# Substitutions in a nanobody designed against a DUF309 domain-containing protein

The target is a DUF309 domain-containing protein from Rhodobacterales.

Target sequence: MPALIYPDYAYVPGRTPRHPESLFEALRKSVGADGIPERLMETPAWIAGLSYLEEGFFWEAHEVLEPVWVALAPGSDERELVQALIQLANACLKREMGRPQAVLRICEKTRAHLNSIRVARVMGQSLSDLQETVQALENQAHRDMPNWQENAK

Starting nanobody, numbered sequentially along the chain: QVQLQESGGGLVQAGGSLRLSCAASGNLFFLSDPGWYRQAPGKERELVAGINSDGSTNYADSVKGRFTISRDNAKNTVYLQMNSLKPEDTAVYYCAVKRKSILLPGSSYEYWGQGTQVTVSS

Predicted structure:
């Protein structure tokens, strides 16, 4: 199995330089067209996507998970799960950018994708665990919000 | 590989100040409880200062009022401002973070830096 490569920094728009466009090409191309979830779980893109998400490389997780999402059948629980992981990565990225309103909107979408899944575990991921993380991120976003409501704008 | 890197240590006279920095290659401080620890020769490693994900801080009694932990999310960095330094503050200072797993939130991961030497002369 190829060694997992981490970039030197996590890309955060407005804070870091962008990565070269080709940096993740090999990972993205590791996804074949067959759409079989068990085979997708063995791809470097899937493995890297989960590792990037865990290690705080949120934009990068989105980039490498996108072809996994594309390969999965529309309407499947697996496609809904991968979309939820991508949205979770996006919410985490928006938090790093200091955008708590965007975090709240994305958490709502993430929860909707997770709620459409009627089994406890998909592609090795626990739905209740993911919901717990979404809730924690949403709670933090509420604490990050300015108190604008008293001014009735 | 995701790593923590300390900097800012060195030799300083008693009563002086130093600012330690801890930078991470990933966003390891996301939903995390970073902290500074120190280990003096012949002693066990001890917590010096911590900052929780909610922003609350805690300090060892021996450093309260002299040391301040802070975080700068824009730079993905945690700091330890050390004022009124004493010879007994001499130690290797380590940055560490305990972070909840994003995928398995009942679990946590610990990451440690290599350490930076602080020496306070009388």
């Amino acid at each position: 199995m190829p060694a997992l490569i981490y970039p030197d920094y996590a890309y955060v728009p407005g804070r870091t330089p962008r990565h070269p466009e080709s940096l993740f090409e090999a990972l993205r191309k590791s996804v074949g067209a067959d759409g079989i979830p068990e085979r997708l779980m063995e791809t470097p893109a899937w493995i890297a996507g989960l590792s990037y998400l865990e290690e705080g490389f949120f934009w990068e997780a989105h980039e490498v998970l996108e072809p996994v999402w594309v390969a999965l059948a529309p309407g499947s629980d697996e496609r809904e799960l991968v979309q939820a992981l991508i949205q979770l990565a996006n919410a985490c990225l928006k938090r790093e950018m200091g955008r708590p309103q965007a975090v709240l909107r994305i958490c709502e979408k993430t929860r909707a994708h997770l709620n459409s899944i009627r089994v406890a575990r998909v592609m090795g991921q626990s739905l209740s665990d993911l919901q717990e993380t979404v809730q924690a991120l949403e709670n933090q976003a509420h604490r990050d919000m300015p108190n604008w409501q008293e001014n009735a704008k | 590989q995701v790593q923590l890197q300390e900097s800012g240590g060195g030799l300083v006279q008693a009563g002086g100040s130093l600012r330690l920095s801890c930078a991470a290659s990933g966003n390891l401080f996301f939903l995390s409880d970073p902290g500074w620890y120190r280990q003096a020769p012949g002693k066990e490693r001890e917590l010096v200062a911590g900052i929780n994900s909610d922003g609350s801080t805690n300090y060892a009694d021996s450093v309260k009022g002299r040391f301040t932990i802070s975080r700068d999310n824009a730079k993905n960095t945690v700091y330890l401002q050390m004022n009124s330094l004493k010879p007994e503050d001499t130690a290797v200072y380590y940055c560490a973070v305990k972070r909840k797993s994003i995928l398995l939130p009942g679990s946590s991961y610990e990451y440690w830096g290599q350490g930076t030497q602080v020496t306070v002369s009388s």

All structures and binding changes here are computational predictions, not measurements.

## P105V

Following P105V, the binder is predicted to bind about as tightly as the starting design. In CDR3, valine lies against target D129 and E132 as proline does, and adds a backbone hydrogen bond to D129. This brings no clear benefit, and proline stays.

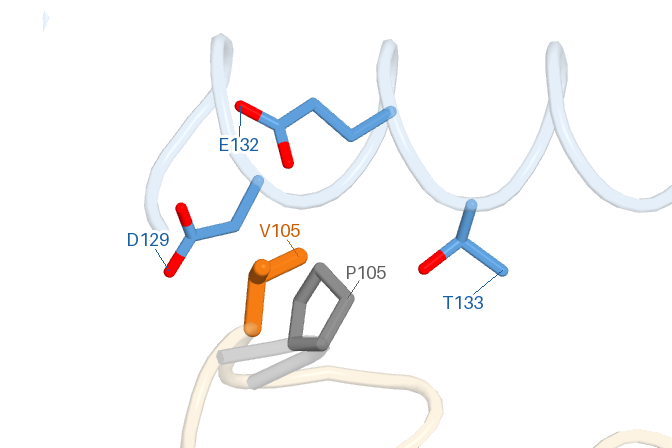
P105V beside target D129, E132 and T133, with the old side chain gray, the new one orange and target residues blue. Dashes in these pictures mark polar contacts in a single prediction; the text counts only contacts that most of the models share.

## S101N

In the S101N mutant, predicted recognition of the target is far poorer. The CDR3 serine hydrogen-bonds to target E54, whereas the mutant has no reliable binding pose. Asparagine can also donate hydrogen bonds, so its greater size or different geometry may be the obstacle. Serine is retained.

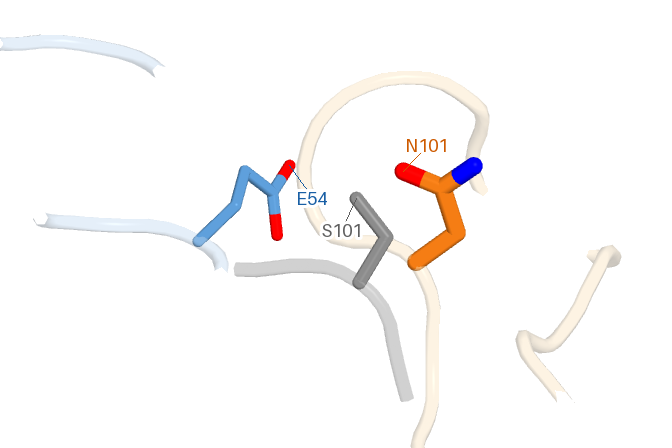
S101N near target E54, with the mutant laid onto the earlier design's pose.

## F30H and P105F

Carrying F30H and P105F, the modelled complex appears far less stable than that of the starting design. Binder F30, in CDR1, rests against target F58, C92, R95 and L137, while P105 meets D129 and E132. With a more polar ring at 30 and a bulkier one at 105, the binder cannot be placed with confidence. Neither substitution can be blamed individually, and both are dropped.

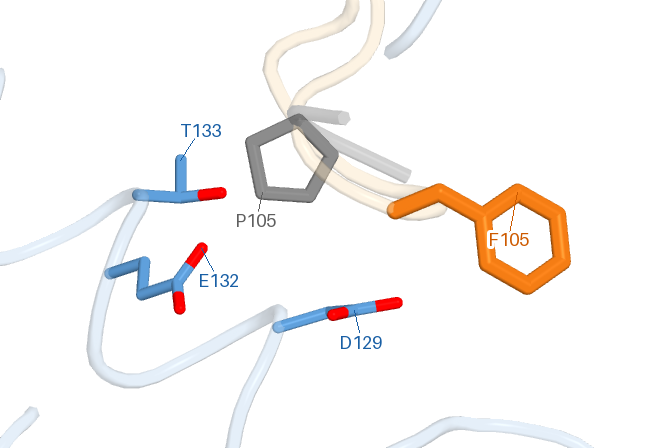
P105F beside target D129, E132 and T133.

## P105G

The P105G mutant is expected to bind far less tightly than the starting design, and its position on the target becomes uncertain. Glycine removes the side chain that touches target D129 and E132 and makes the backbone more flexible. Since valine is tolerated, the loop probably needs some bulk or restraint here, though not proline specifically. The substitution is discarded.

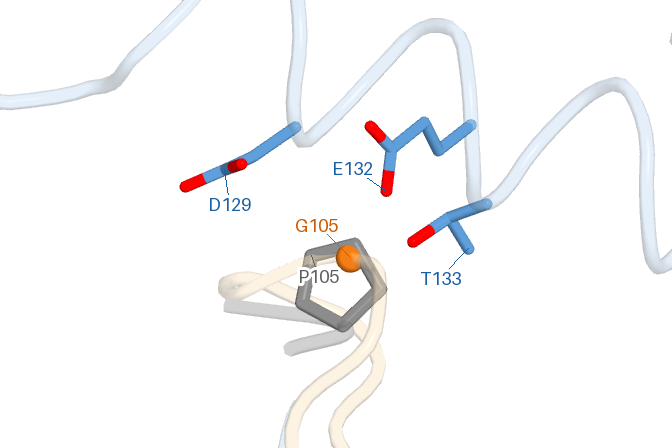
P105G beside target D129, E132 and T133.

## L104R

L104R pushes predicted binding upward. The CDR3 leucine only grazes target E54 and D129, and arginine forms no salt bridge, even approaching the like-charged target R121. Elsewhere, binder I102 gains contact with target L88, and binder Y111 packs against target E55. The benefit may therefore be indirect, through a better-seated loop. This mutant becomes the best design so far.

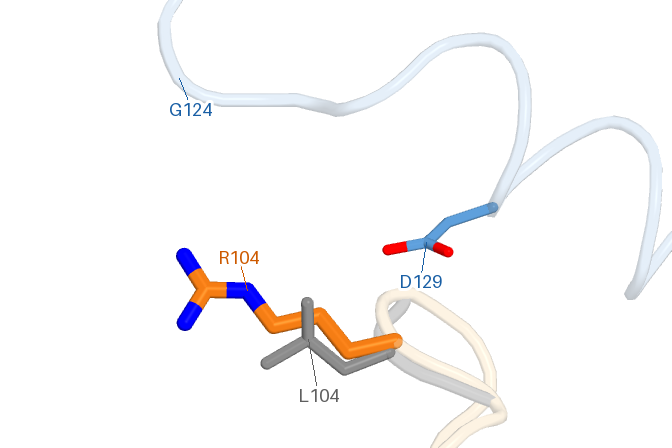
L104R near target G124 and D129.

## L28D

According to the structural model, L28D decreases binding. The CDR1 leucine leans on target E55; aspartate instead forms a salt bridge with target R95, but also nears the negative E96. The binder shifts, and its framework residue V2 loses contact with target E55 and F57. The new ion pair apparently fails to repay these costs, so leucine stays.

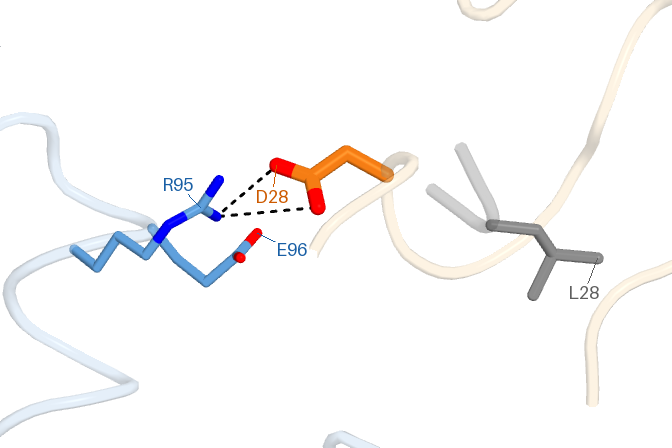
L28D near target R95 and E96, with the old binder laid onto the new pose.

## P105I and Y111H

Following P105I and Y111H, the binder is predicted to bind less tightly than the best design so far. Isoleucine, like valine, touches target D129 and E132 and hydrogen-bonds to D129 through its backbone. Histidine at CDR3 position 111 scarcely reaches target E55, which tyrosine lies against, and binder I102 loses target L88. The shorter ring is a plausible cause, but the substitutions are not tested separately. Neither is kept.

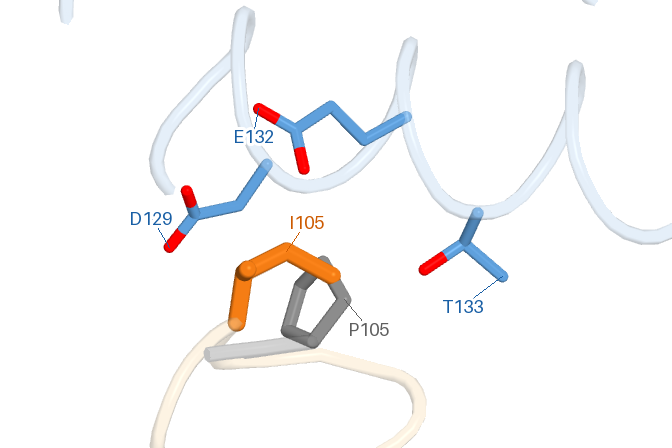
P105I beside target D129, E132 and T133.

## S101D

In the S101D mutant, computed recognition is far poorer, and no dependable pose emerges. A hydroxyl that hydrogen-bonds to target E54 gives way to a carboxylate, which would be expected to repel it. Because neutral asparagine also fares badly, charge is probably only part of the problem. Serine remains.

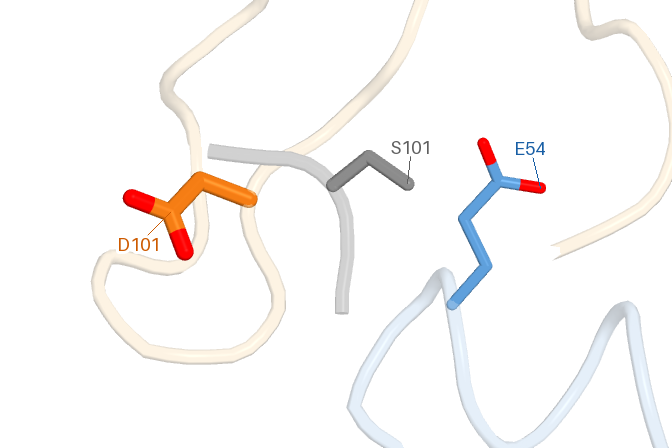
S101D near target E54.

## N27Q

Carrying N27Q, the predicted complex appears about as stable as that of the best design so far. The CDR1 asparagine hydrogen-bonds to the backbone of target G56 and touches F58 and E96. The longer glutamine gives up those bonds and rests against target A10 and G56. Binder V2 loses target E55 and F57, while binder L28 gains G56 and F58. These changes seem to cancel, and asparagine is kept.

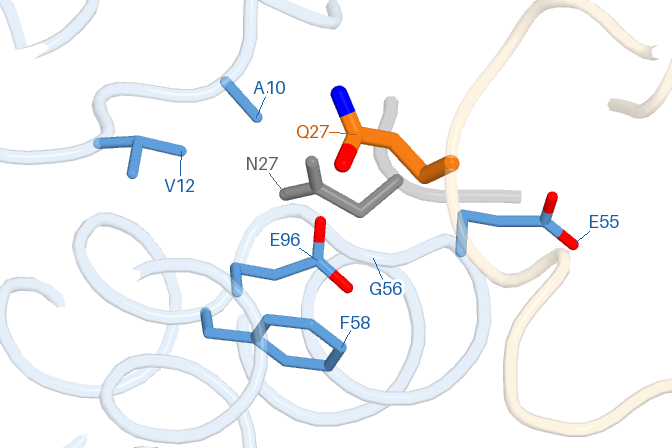
N27Q among target A10, V12, E55, G56, F58 and E96.

## L103H

The L103H mutant is expected to bind far less tightly than the best design so far. This CDR3 leucine packs against target L50 and E54, and its backbone hydrogen-bonds to E54. With histidine, no convincing complex is obtained, perhaps because a flat, polar ring is a poor substitute for an aliphatic chain beside L50. Leucine stays.

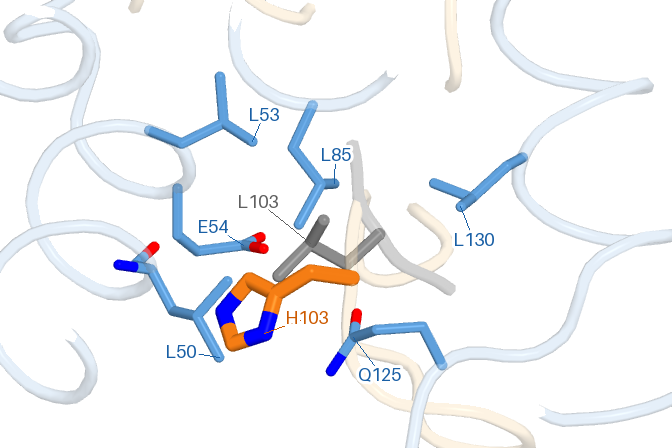
L103H among target L50, L53, E54, L85, Q125 and L130.

## I102Y

I102Y pushes predicted binding sharply downward. The CDR3 isoleucine fits against the hydrophobic target residues L53, F58 and L88, with backbone hydrogen bonds to E54 and T133. The tyrosine mutant cannot be positioned reliably, suggesting that this site does not accommodate a large ring with a polar tip. Isoleucine is retained.

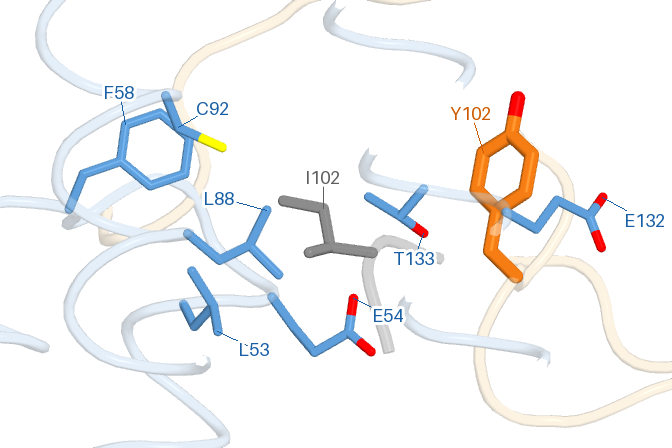
I102Y near target L53, E54, F58, L88 and T133, with the mutant laid onto the earlier design's pose.

## F30E

According to the structural model, F30E increases binding. Glutamate gives up the phenylalanine's contacts with target F58, C92 and L137, but stays against R95 and hydrogen-bonds to Q140. Binder L31 also gains contact with Q140, and binder R104 is no longer close to target R121. An acidic side chain may suit this partly polar patch with its nearby positive charge. F30E joins L104R in the best design so far.

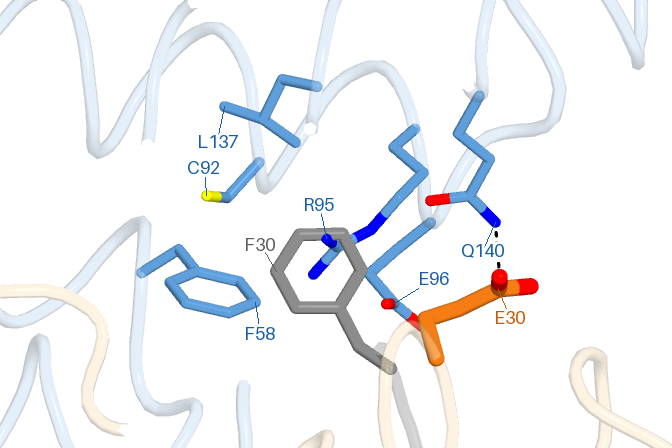
F30E among target F58, C92, R95, E96, L137 and Q140.

## S101L

Following S101L, the binder is predicted to bind far less tightly. Leucine cannot make the serine's hydrogen bond to target E54 and touches L130 instead, in a displaced pose. Binder E30 gains a salt bridge with target R95 but loses its bond to Q140, while framework V2 and S25 lose their hold on target F57 and A10, respectively. Together with the asparagine and aspartate mutants, this suggests that position 101 needs a small hydrogen-bond donor. Serine stays.

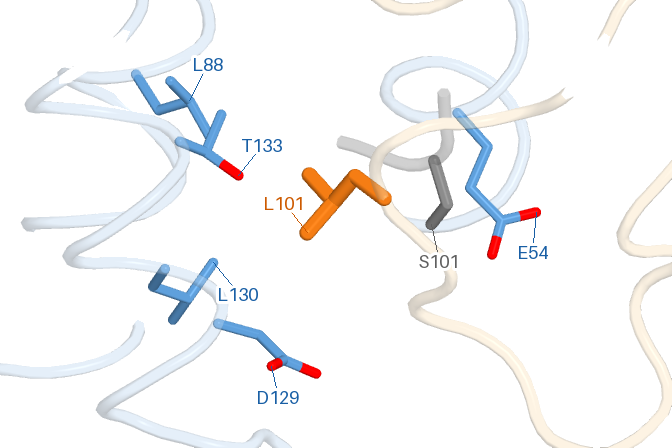
S101L among target E54, L88, D129, L130 and T133.

## G26P

In the G26P mutant, modelled recognition is far poorer. The CDR1 glycine only brushes target A10, E55, G56 and F57, and proline keeps just a faint contact with E55. Binder V2 loses its backbone hydrogen bond to E55 and its packing against E55 and F57. Proline's rigid ring may prevent the backbone shape that lets this region settle onto the target, and it is not adopted.

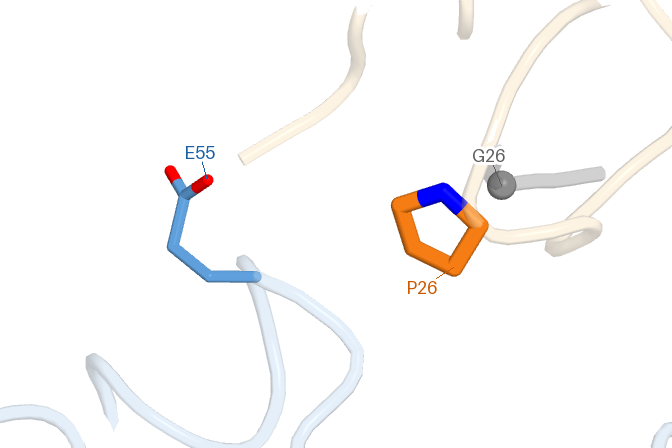
G26P near target E55, with the old binder laid onto the new pose.

## L31N

Carrying L31N, the computed complex appears far less stable than that of the best design so far. The CDR1 leucine rests against target Q140. Asparagine could in principle hydrogen-bond to that residue, yet the mutant has no trustworthy pose. The modest contact lost does not readily explain so large an effect. The substitution is dropped.

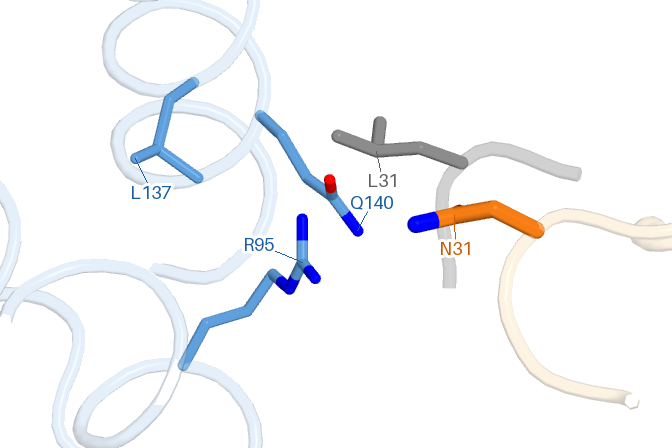
L31N near target R95, L137 and Q140.

## P34V

The P34V mutant is predicted to bind more tightly than the best design so far. Neither proline nor valine at this CDR1 position makes a consistent contact with the target, so contacts do not explain the gain. An effect on the binder's own loop conformation is possible. P34V is carried forward with L104R and F30E.

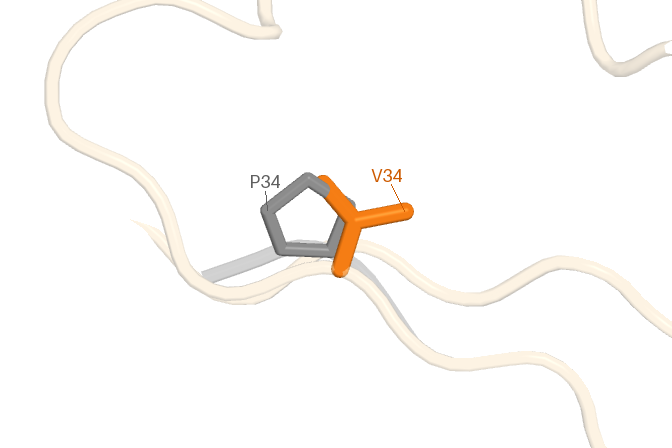
P34V, with no target residue close enough to be drawn.

## L31G and Y109K

Together, L31G and Y109K push predicted binding upward. Glycine at 31 gives up the leucine's packing against target Q140 and only skims R95 and Q140. In CDR3, the tyrosine lying against target E54 becomes a lysine that forms a salt bridge with E55. Binder Q1 takes over packing against E55 from V2, which now touches target Y6. The ion pair is chemically attractive, but neither substitution can be credited alone. Both enter the best design so far.

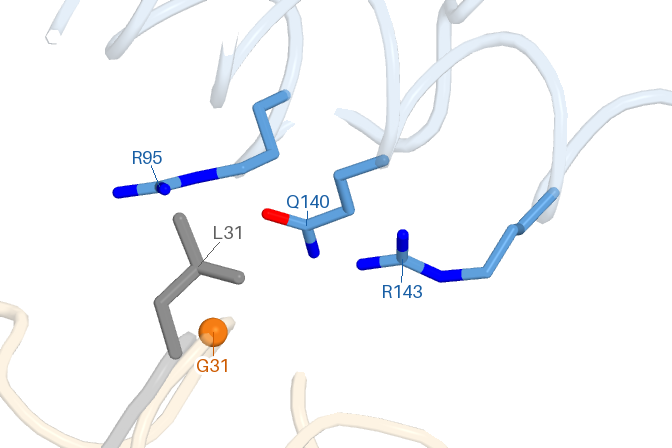
L31G near target R95, Q140 and R143.

## R99Y

According to the structural model, R99Y decreases binding. The CDR3 arginine hydrogen-bonds to the backbone of target E54, although it sits near the like-charged R95. Tyrosine removes that charge but merely rests against E54. Binder V2 regains packing against target E55, while binder Q1, V2 and S25 lose contacts with E55, Y6 and F57, respectively. The hydrogen bond and these contacts seem to outweigh any repulsion, so arginine stays.

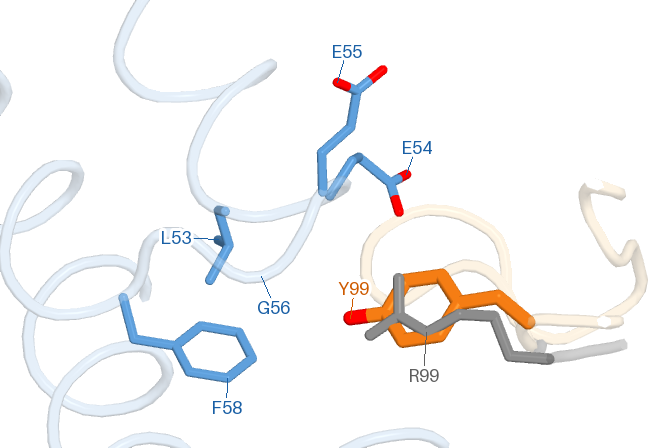
R99Y among target L53, E54, E55, G56 and F58.

## Final design and the target's preferences

The best design overall carries F30E, L31G, P34V, L104R and Y109K. It is predicted to bind far better than the starting nanobody, with a confidently modelled interface.

Final sequence: QVQLQESGGGLVQAGGSLRLSCAASGNLFEGSDVGWYRQAPGKERELVAGINSDGSTNYADSVKGRFTISRDNAKNTVYLQMNSLKPEDTAVYYCAVKRKSILRPGSSKEYWGQGTQVTVSS

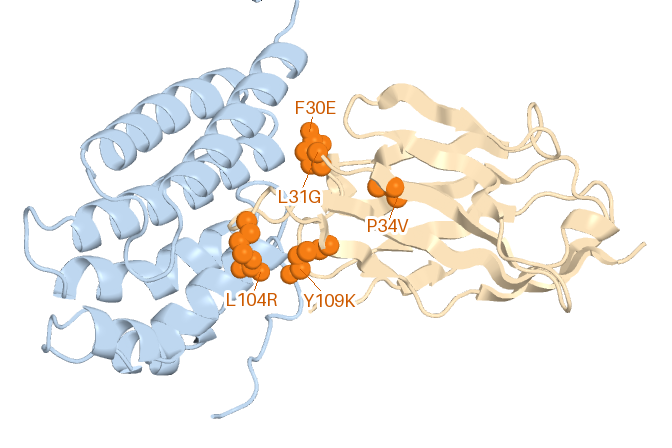
The whole final complex, with the target pale blue, the binder pale orange and side chains that differ from the start shown as orange spheres.

The predictions favor a CDR3 that pairs hydrogen bonds to target E54 with aliphatic packing. Binder S101 supplies a small hydroxyl, I102 fits against target L53, F58 and L88, and L103 meets target L50. Beside target D129 and E132, position 105 accepts proline or valine. The acidic E54 and E55 appear to suit basic or hydrogen-bonding partners, provided by binder R99, K109 and Y111.

In CDR1, the predictions favor glycine at 26, asparagine or glutamine at 27, leucine at 28 and glutamate at 30, facing target R95 and Q140. Arginine at 104 and valine at 34 also help, apparently indirectly.

They disfavor larger residues at 101, polar rings at 102 or 103, glycine at 105, tyrosine at 99, proline at 26, aspartate at 28 and asparagine at 31. Several mutants with weaker predicted binding also pull binder V2 away from the target, so its framework contacts seem worth preserving. A new salt bridge alone does not guarantee a predicted gain.